Reshaping a minibinder for spermidine acetyltransferase

The starting design is an 83-residue minibinder that rests its first, second and fourth helices against a spermidine acetyltransferase from the Bacteroidota/Chlorobiota group. Its structures, and every gain, loss or tie described here, are computed rather than measured.

Target sequence: MKIELKEVTADNLGKISKLKVKESQQDFVAPNAYSVAQSKFYPTWICLAAYAGEEPVGFTMYGIDDADKTVWIIRMMIDGNHQGKGYGRQILTLAVEHIKNSHNCNEVFLSFVPGNDTAKRLYESFGFKDTGRVEEGEIVYRLQL

Starting binder: RRFLEIFKMFDEILSDEEKDEFIDFMEKLVKKYQEKEGKDLAKIRKNLDEVVDELFEDDEMKRKVTILAKKMLEVFDENLAKQ

The two are predicted to dock like this:
């Protein structure tokens, strides 16, 4: 099903907060409500809900790392009951489009916890490349735009 | 960033409705004290108990919000120190 990204608002926050990755993946990504709360400290961070029709199925957050002004996809998750449907690639495509429309940047960064092989395969197949960096225990990848 | 204990605490001690209230509280806290002193952690922390008291009446909710907000402010402050 085709994915649309919508802003996280008071009206949909309850549903977005209930989305959870598979239990085996919970150590790899923050809960969505935590991510939304965290975003309040960072004016450039944008939270988006991924919808399949009227059903929320995922969440992503992007923004600027203030330390070096690089642009990141800071978080991405798909609800465990909606995985394996190609939604991750669609969310990445749309998130990169949002970033390109919001920032004049030539590259996008992200990171993931070592051992998150599902995320690693998705990011590599999308075109992200290993930077050789590890930051805060996460492997950093980069996409050239 | 990985803070497994704070992530688990967030899910375990806040109901879905309380999560909405916590997010609203965090937005108001940051807005209220973000001006040119938004990077001044001492001022945010000084006003934390006051904002909690203004927005919540339930003592258990005040306790939960205070604990979580302090931990998230520690993460934010550590990130500022690295810049």

The binder wraps around a target helix carrying Ala33, Tyr34, Ala37, Lys40 and Phe41. Toward the edges, binder Asp11 and Lys82 form salt bridges with target Lys20 and Glu136, respectively. Every substitution below is in the binder, and each variant is compared with the parent, meaning the best design so far.

Would Asp20→Leu make the binder better? The aspartate sits in helix 2, against target Leu13.

Prediction: Probably, yes, and by a wide margin. Leucine keeps that contact and also reaches target Gly14. A nonpolar side chain likely suits this patch better than a carboxylate, which is costly to strip of water. This variant becomes the parent.

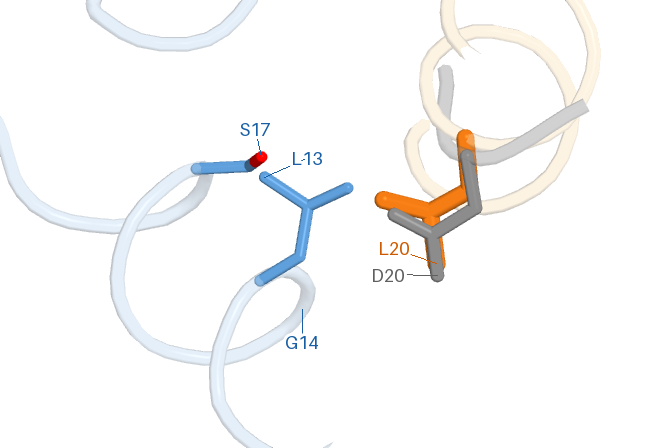
Asp20→Leu beside target Leu13, Gly14 and Ser17, with the old side chain gray, the new one orange and target residues blue. Here and below, any dashes link polar atoms that lie close in one sampled model; the description keeps to bonds found in a majority of the models.

Does Met26→Arg + Gln34→Met gain or lose predicted affinity? Both lie in helix 2, where Met26 leans on target Phe41 and Gln34 grazes target Pro43.

Prediction: It loses a great deal, and no reliable binding arrangement emerges. Arginine may be unwelcome between an aromatic ring and the nearby positive charge of target Lys40, but the two substitutions cannot be separated. The parent stays.

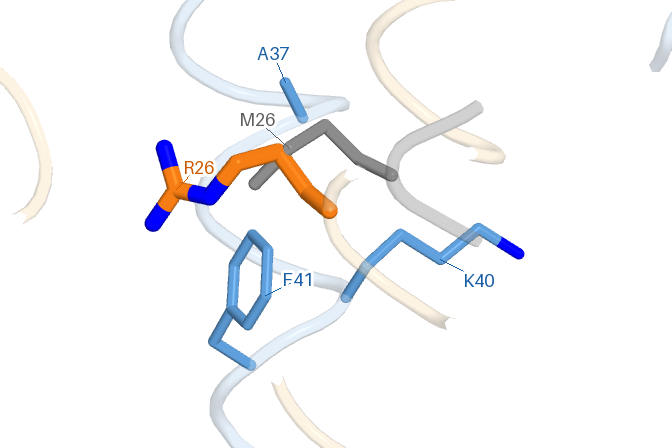
Met26→Arg near target Ala37, Lys40 and Phe41.

Is Lys19→Asp predicted to be a stronger binder, a weaker binder, or no different? This helix 2 lysine lies against target Ala33.

Prediction: A much weaker binder. Aspartate leaves Ala33 and only brushes target Ser17, while binder Lys8 loses its salt bridge to target Asp27. New contacts elsewhere do not compensate. Lysine's long hydrocarbon stem probably supplies packing that a short acid cannot, and it is kept.

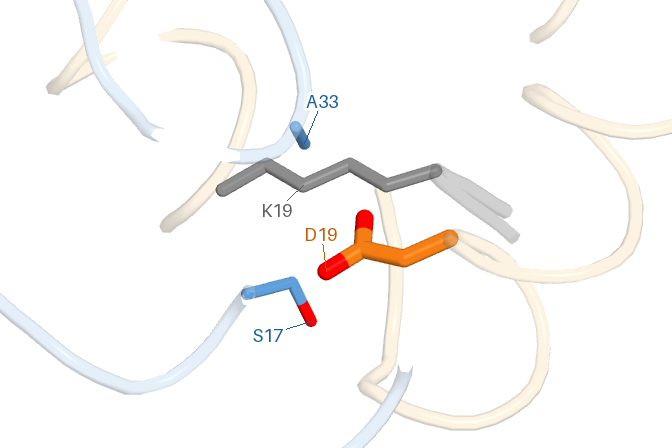
Lys19→Asp with target Ser17 and Ala33.

Would Leu4→Asp + Phe7→Ile improve the binder? In helix 1, Leu4 touches target Asp27, and Phe7 covers target Val29, Ala30, Pro31 and Tyr34.

Prediction: Probably not; it looks unchanged. Asp4 makes no lasting contact and the Lys8 salt bridge goes, but Ile7 holds on to Ala30, Pro31 and Tyr34. Neither original side chain seems essential, although opposing effects could be cancelling. The parent stands.

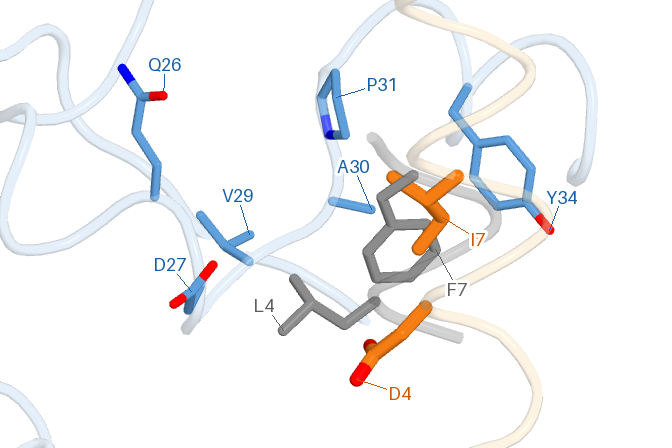
Leu4→Asp + Phe7→Ile near target Asp27, Val29, Ala30, Pro31 and Tyr34.

Does computed affinity rise or fall with Ile6→Phe + Leu73→Gln? Ile6, in helix 1, meets target Tyr34, and Leu73, in helix 4, meets target Phe41.

Prediction: It falls sharply, leaving no trustworthy model of the complex. A polar amide in place of leucine could spoil the nonpolar pocket around Phe41, though this pair alone cannot assign blame. Neither substitution is carried forward.

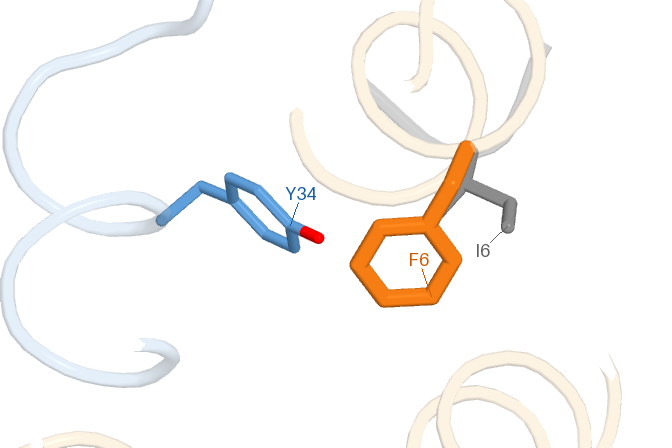
Ile6→Phe next to target Tyr34.

Where is Phe7→Ile + Glu27→Arg expected to land: stronger, weaker or unchanged? Phe7 spans target Val29, Ala30, Pro31 and Tyr34, while Glu27, in helix 2, lies against target Lys40.

Prediction: Much weaker, so the parent stays. Ile7 now touches only Ala30 and Pro31, and the salt bridge from binder Lys82 disappears. Since Ile7 was tolerated earlier, suspicion falls on Arg27, which remains against Lys40 and probably repels it.

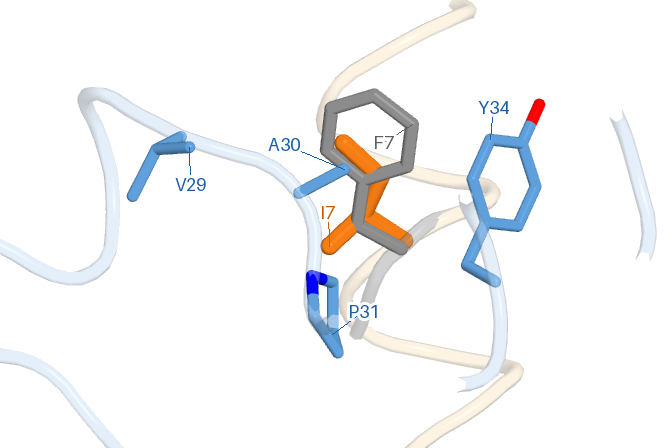
Phe7→Ile with target Val29, Ala30, Pro31 and Tyr34.

Would Ile6→Phe + Phe7→Gln + Met72→Phe make a better binder? All three original residues touch target Tyr34. Phe7 also covers target Val29, Ala30 and Pro31, and Met72, in helix 4, reaches target Ala37 and Gln38.

Prediction: Probably, yes. Phe6 stays on Tyr34, Gln7 keeps Ala30 and Tyr34, and Phe72 adds target Phe41 to methionine's contacts. Binder Asn79 also gains a hydrogen bond to target Tyr42. The new rings may fit the target's aromatics more snugly, but the credit belongs to the trio, which enters the parent. Phe6's presence here also points to Gln73 as the earlier problem.

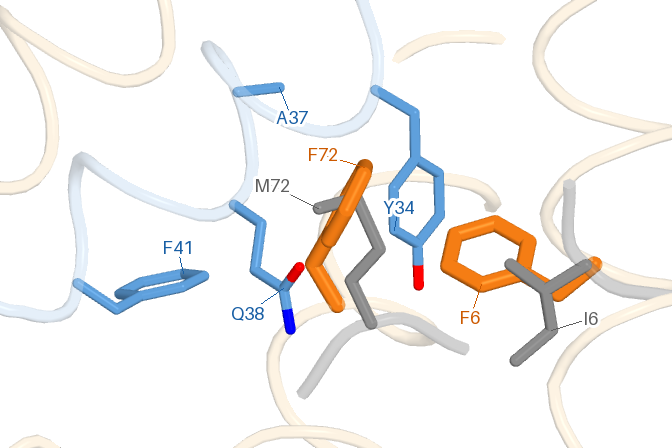
Ile6→Phe and Met72→Phe around target Tyr34, Ala37, Gln38 and Phe41.

Does Gln7→Arg + Lys19→Arg gain or lose modelled affinity? Gln7 contacts target Ala30 and Tyr34, and Lys19 contacts target Ala33.

Prediction: It loses heavily, and the binder shifts on the target. Arg7 moves to target Gln26 and Pro31, Arg19 finds no stable partner, and binder Leu4 and Lys8 let go of target Asp27. The bulky charged groups may fit poorly here, with either or both responsible. The parent is retained.

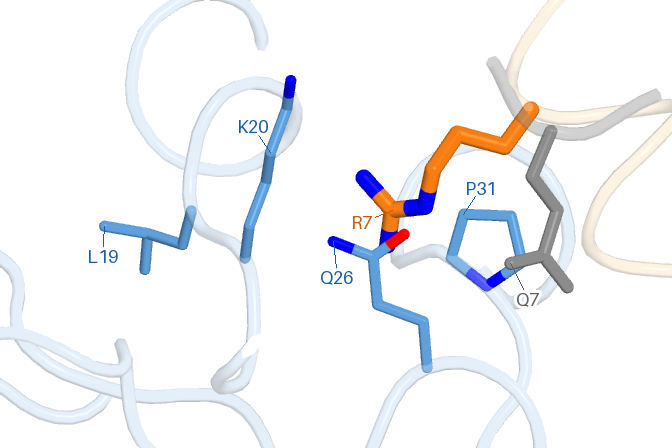
Gln7→Arg near target Lys20, Gln26 and Pro31, with the old binder laid onto the new pose.

Is Phe6→Trp predicted to be stronger, weaker or no different? The phenylalanine rests on target Tyr34.

Prediction: A weaker binder. Tryptophan still touches Tyr34, and binder Asp11 gains a salt bridge to target Lys20, but binder Arg1 loses target Gly137. The contacts give no clear explanation; perhaps the larger ring nudges helix 1 out of place. Phe6 stays.

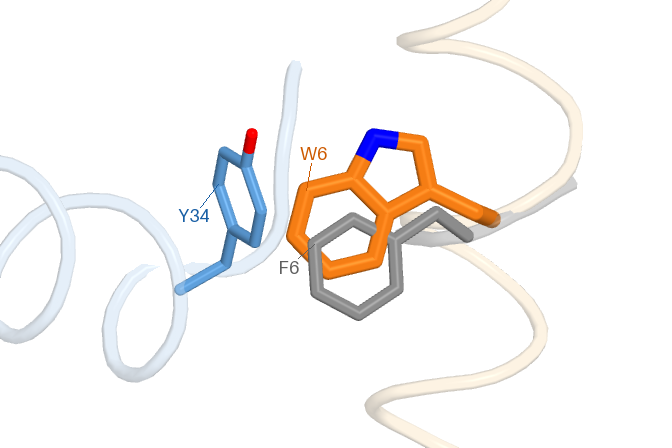
Phe6→Trp against target Tyr34.

Would Val75→Gln + Asn79→Ser help? In helix 4, Val75 only skims target Tyr34 and Gln38, while Asn79 hydrogen-bonds to target Tyr42.

Prediction: Probably, yes. Gln75 hydrogen-bonds to both Tyr34 and Gln38, Ser79 preserves the bond to Tyr42, and binder Phe10 gains contact with target Ala37. A longer, polar side chain plausibly satisfies groups that valine cannot, although neither substitution is tested alone. Both join the parent.

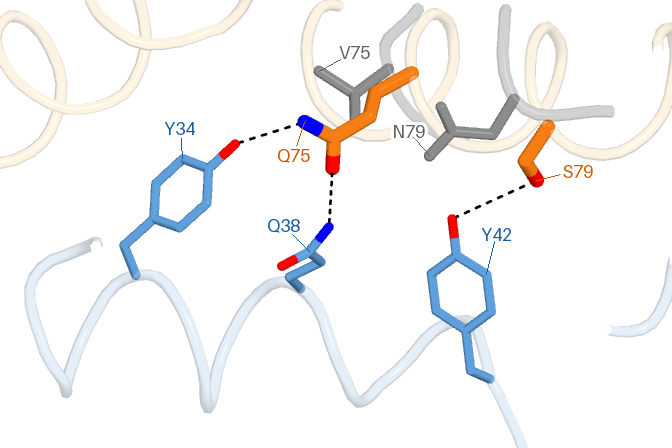
Val75→Gln + Asn79→Ser with target Tyr34, Gln38 and Tyr42.

Does Arg2→Lys + Gln7→Phe + Asp11→Glu raise or lower the predicted affinity? Arg2, in the opening loop, touches target Glu136, and Gln7 touches target Ala30 and Tyr34. Asp11, in helix 1, pairs with target Lys20 and contacts target Pro31.

Prediction: It lowers it considerably. Glu11 keeps aspartate's contacts and Phe7 adds Pro31, but Lys2 has no steady partner. Binder Lys8, Phe10 and Met26 lose target Asp27, Ala37 and Lys40, respectively. These scattered losses suggest a less well seated binder, and the parent stays.

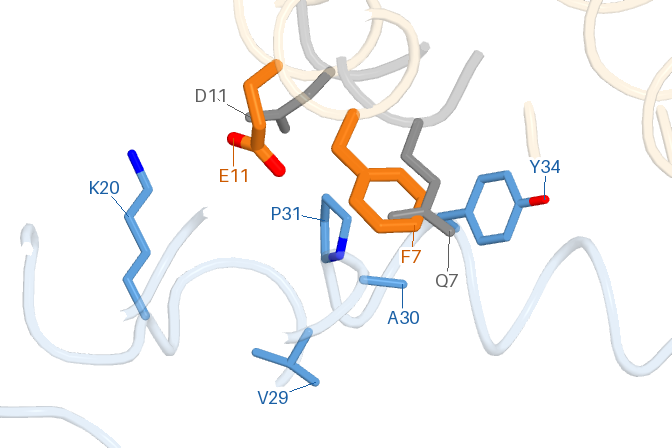
Gln7→Phe and Asp11→Glu near target Lys20, Ala30, Pro31 and Tyr34.

Is Asp11→Glu alone expected to be stronger, weaker or unchanged? Here again the aspartate starts out against target Lys20 and Pro31.

Prediction: No change, and the parent is kept. Glutamate holds Pro31 but drops the salt bridge, and binder Lys82 loses its own to target Glu136. These peripheral charge pairs seem to contribute little. The previous loss therefore more likely involves Lys2, Phe7 or the combination.

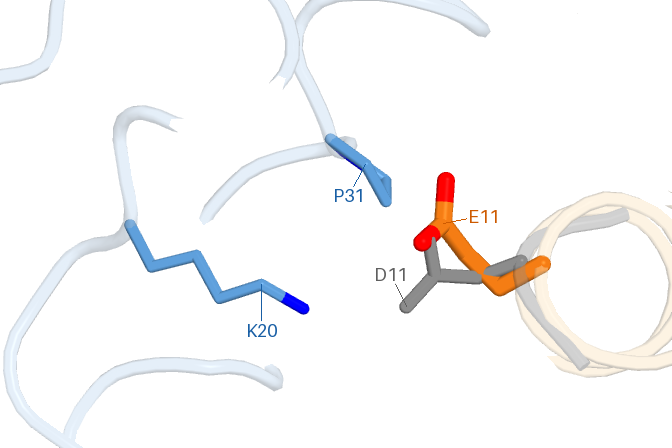
Asp11→Glu beside target Lys20 and Pro31.

Would Arg2→Val + Phe72→Tyr + Phe76→Met make the binder better? Arg2 touches target Glu136. In helix 4, Phe72 lies across target Tyr34, Ala37, Gln38 and Phe41, and Phe76 meets target Phe41 and Tyr42.

Prediction: Probably not; it looks far worse, with no dependable placement on the target. Burying a hydroxyl at 72, removing the ring at 76 or losing the arginine could each contribute. None is adopted.

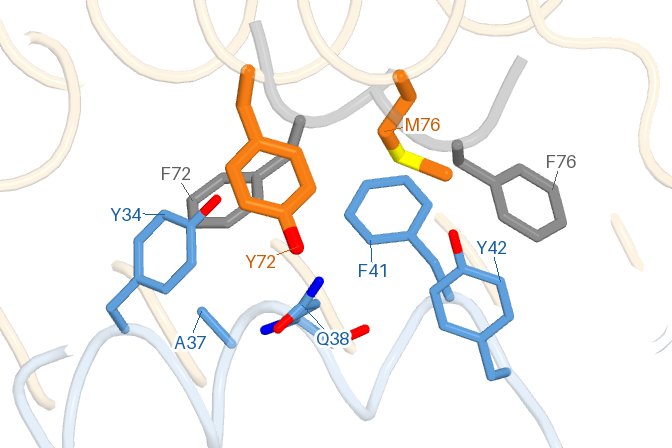
Phe72→Tyr and Phe76→Met near target Tyr34, Ala37, Gln38, Phe41 and Tyr42.

Does Ile44→Leu + Leu73→Ile gain or lose computed affinity? Ile44, in helix 3, scarcely reaches target Phe41, while Leu73 sits against it.

Prediction: It gains affinity. Both new side chains pack against Phe41. Binder Met26 adds target Ala37 and Ser79 settles against target Tyr42, though Phe72 gives up Phe41 and Gln83 leaves target Ala67. The substitutions only move a branch point in each side chain, so a better-shaped pocket is the likely reason. The pair enters the parent.

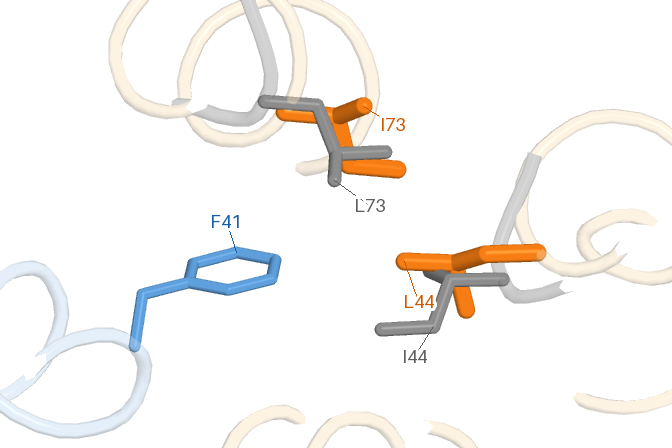
Ile44→Leu + Leu73→Ile around target Phe41.

Is Glu27→Ala predicted to be stronger, weaker or the same? The glutamate lies against target Lys40.

Prediction: No change. Alanine still touches Lys40, so the negative charge appears dispensable. Together with the arginine variant, this suggests that avoiding a positive charge matters more than supplying a negative one. The parent keeps Glu27.

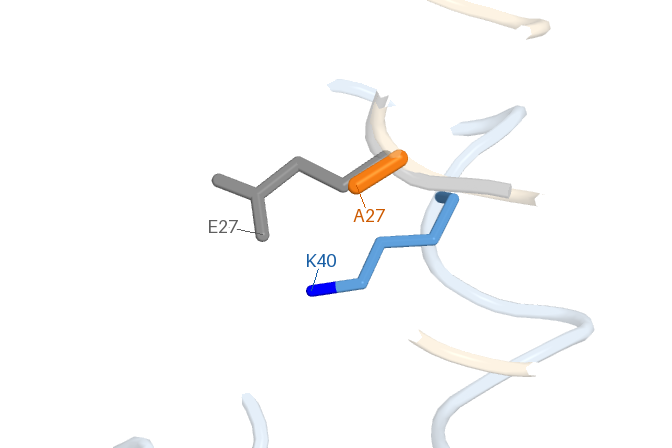
Glu27→Ala next to target Lys40.

Would Gln7→Phe + Leu20→Asp, both returns to the starting residues, improve the binder? Gln7 touches target Ala30 and Tyr34, and Leu20 covers target Leu13 and Gly14.

Prediction: Probably not; it looks much worse. Phe7 regains target Val29 and Pro31, but Asp20 only grazes Leu13, Gly14 and target Ser17. Given leucine's large effect on its own, its removal probably explains much of the drop, though Phe7 may share the blame. The parent stands.

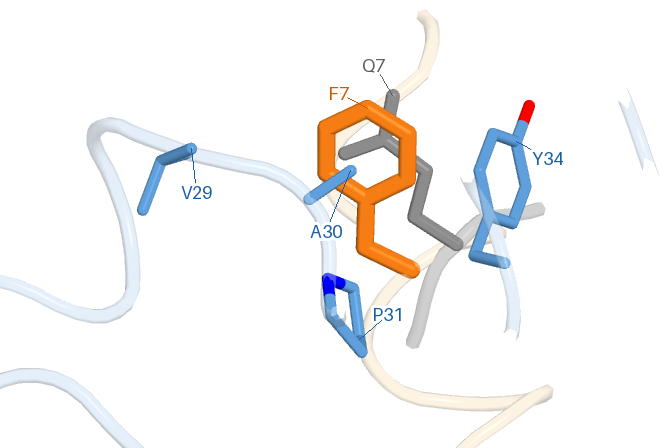
Gln7→Phe with target Val29, Ala30, Pro31 and Tyr34.

Does modelled affinity rise or fall with Phe10→Lys + Leu20→Glu + Val51→Ile? Phe10, in helix 1, packs against target Ala33 and Tyr34, and Leu20 against target Leu13 and Gly14. Val51, in helix 3, has no regular target contact.

Prediction: It falls steeply, and no convincing complex forms. Putting charges on two nonpolar contact sites is the likeliest cause, with the effect of Ile51 unknown. The parent is unchanged.

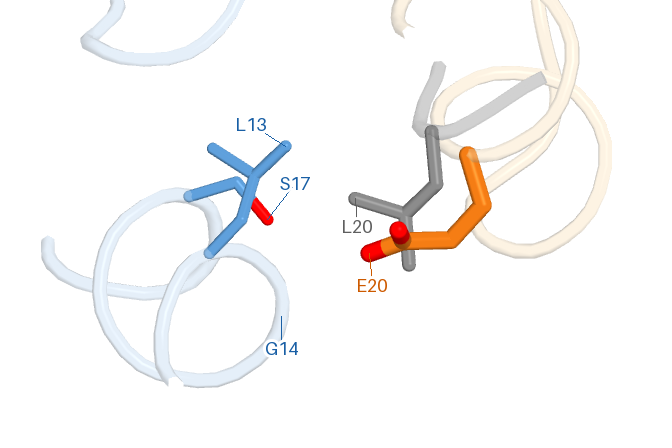
Leu20→Glu near target Leu13, Gly14 and Ser17, with the variant laid onto the earlier design's pose.

Is Leu20→Glu + Phe72→Val expected to be stronger, weaker or unchanged? Leu20 rests on target Leu13 and Gly14, and Phe72 on target Tyr34, Ala37 and Gln38.

Prediction: A far weaker binder, sitting in a shifted position. Glu20 just brushes target Ala10 and Leu13, while Val72 touches Tyr34 and target Phe41 but loses Ala37 and Gln38. An acid again seems ill suited to position 20, and valine may leave a gap at 72. Neither is kept.

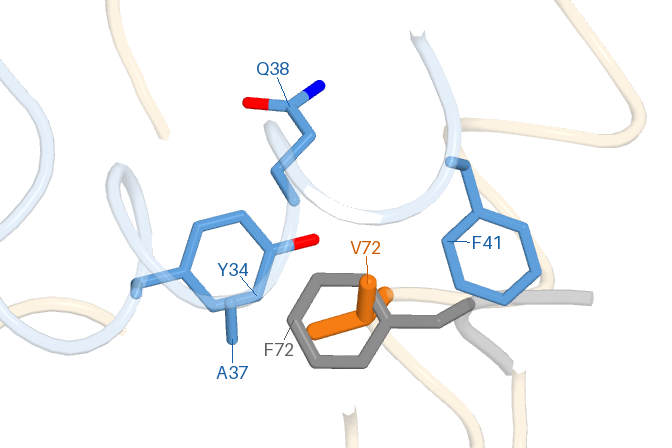
Phe72→Val with target Tyr34, Ala37, Gln38 and Phe41.

The best design overall carries Ile6→Phe + Phe7→Gln + Asp20→Leu + Ile44→Leu + Met72→Phe + Leu73→Ile + Val75→Gln + Asn79→Ser. It is predicted to bind far better than the start, with a confidently modelled interface.

Final binder: RRFLEFQKMFDEILSDEEKLEFIDFMEKLVKKYQEKEGKDLAKLRKNLDEVVDELFEDDEMKRKVTILAKKFIEQFDESLAKQ

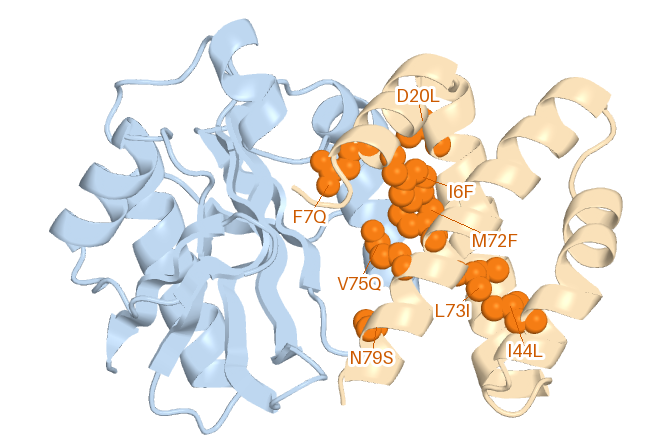
The final complex, with the target pale blue, the binder pale orange and side chains that differ from the start as orange spheres.

For this target, the predictions favor nonpolar packing with well-placed hydrogen bonds alongside it. The clearest preference is leucine at binder position 20, over target Leu13 and Gly14. Binder phenylalanines at 6, 10 and 72 gather around target Tyr34, Ile23 covers target Ala33, Val36 and Ala37, and binder Met26, Val30, Leu44, Ile73 and Phe76 enclose target Phe41. Binder Gln75 and Ser79 offer polar partners to target Tyr34, Gln38 and Tyr42. Lysine is favored at 19 and glutamine works at 7, though most of these preferences come from combined substitutions and some positions were never varied.

The predictions argue against acids at binder positions 19 and 20 and tryptophan at 6. Less directly, they disfavor a positive charge facing target Lys40, charged or polar groups at 10, 26 and 73, and a small side chain at 72. Positions 11 and 27 allow some freedom, and their possible salt bridges appear to matter less than a close nonpolar fit.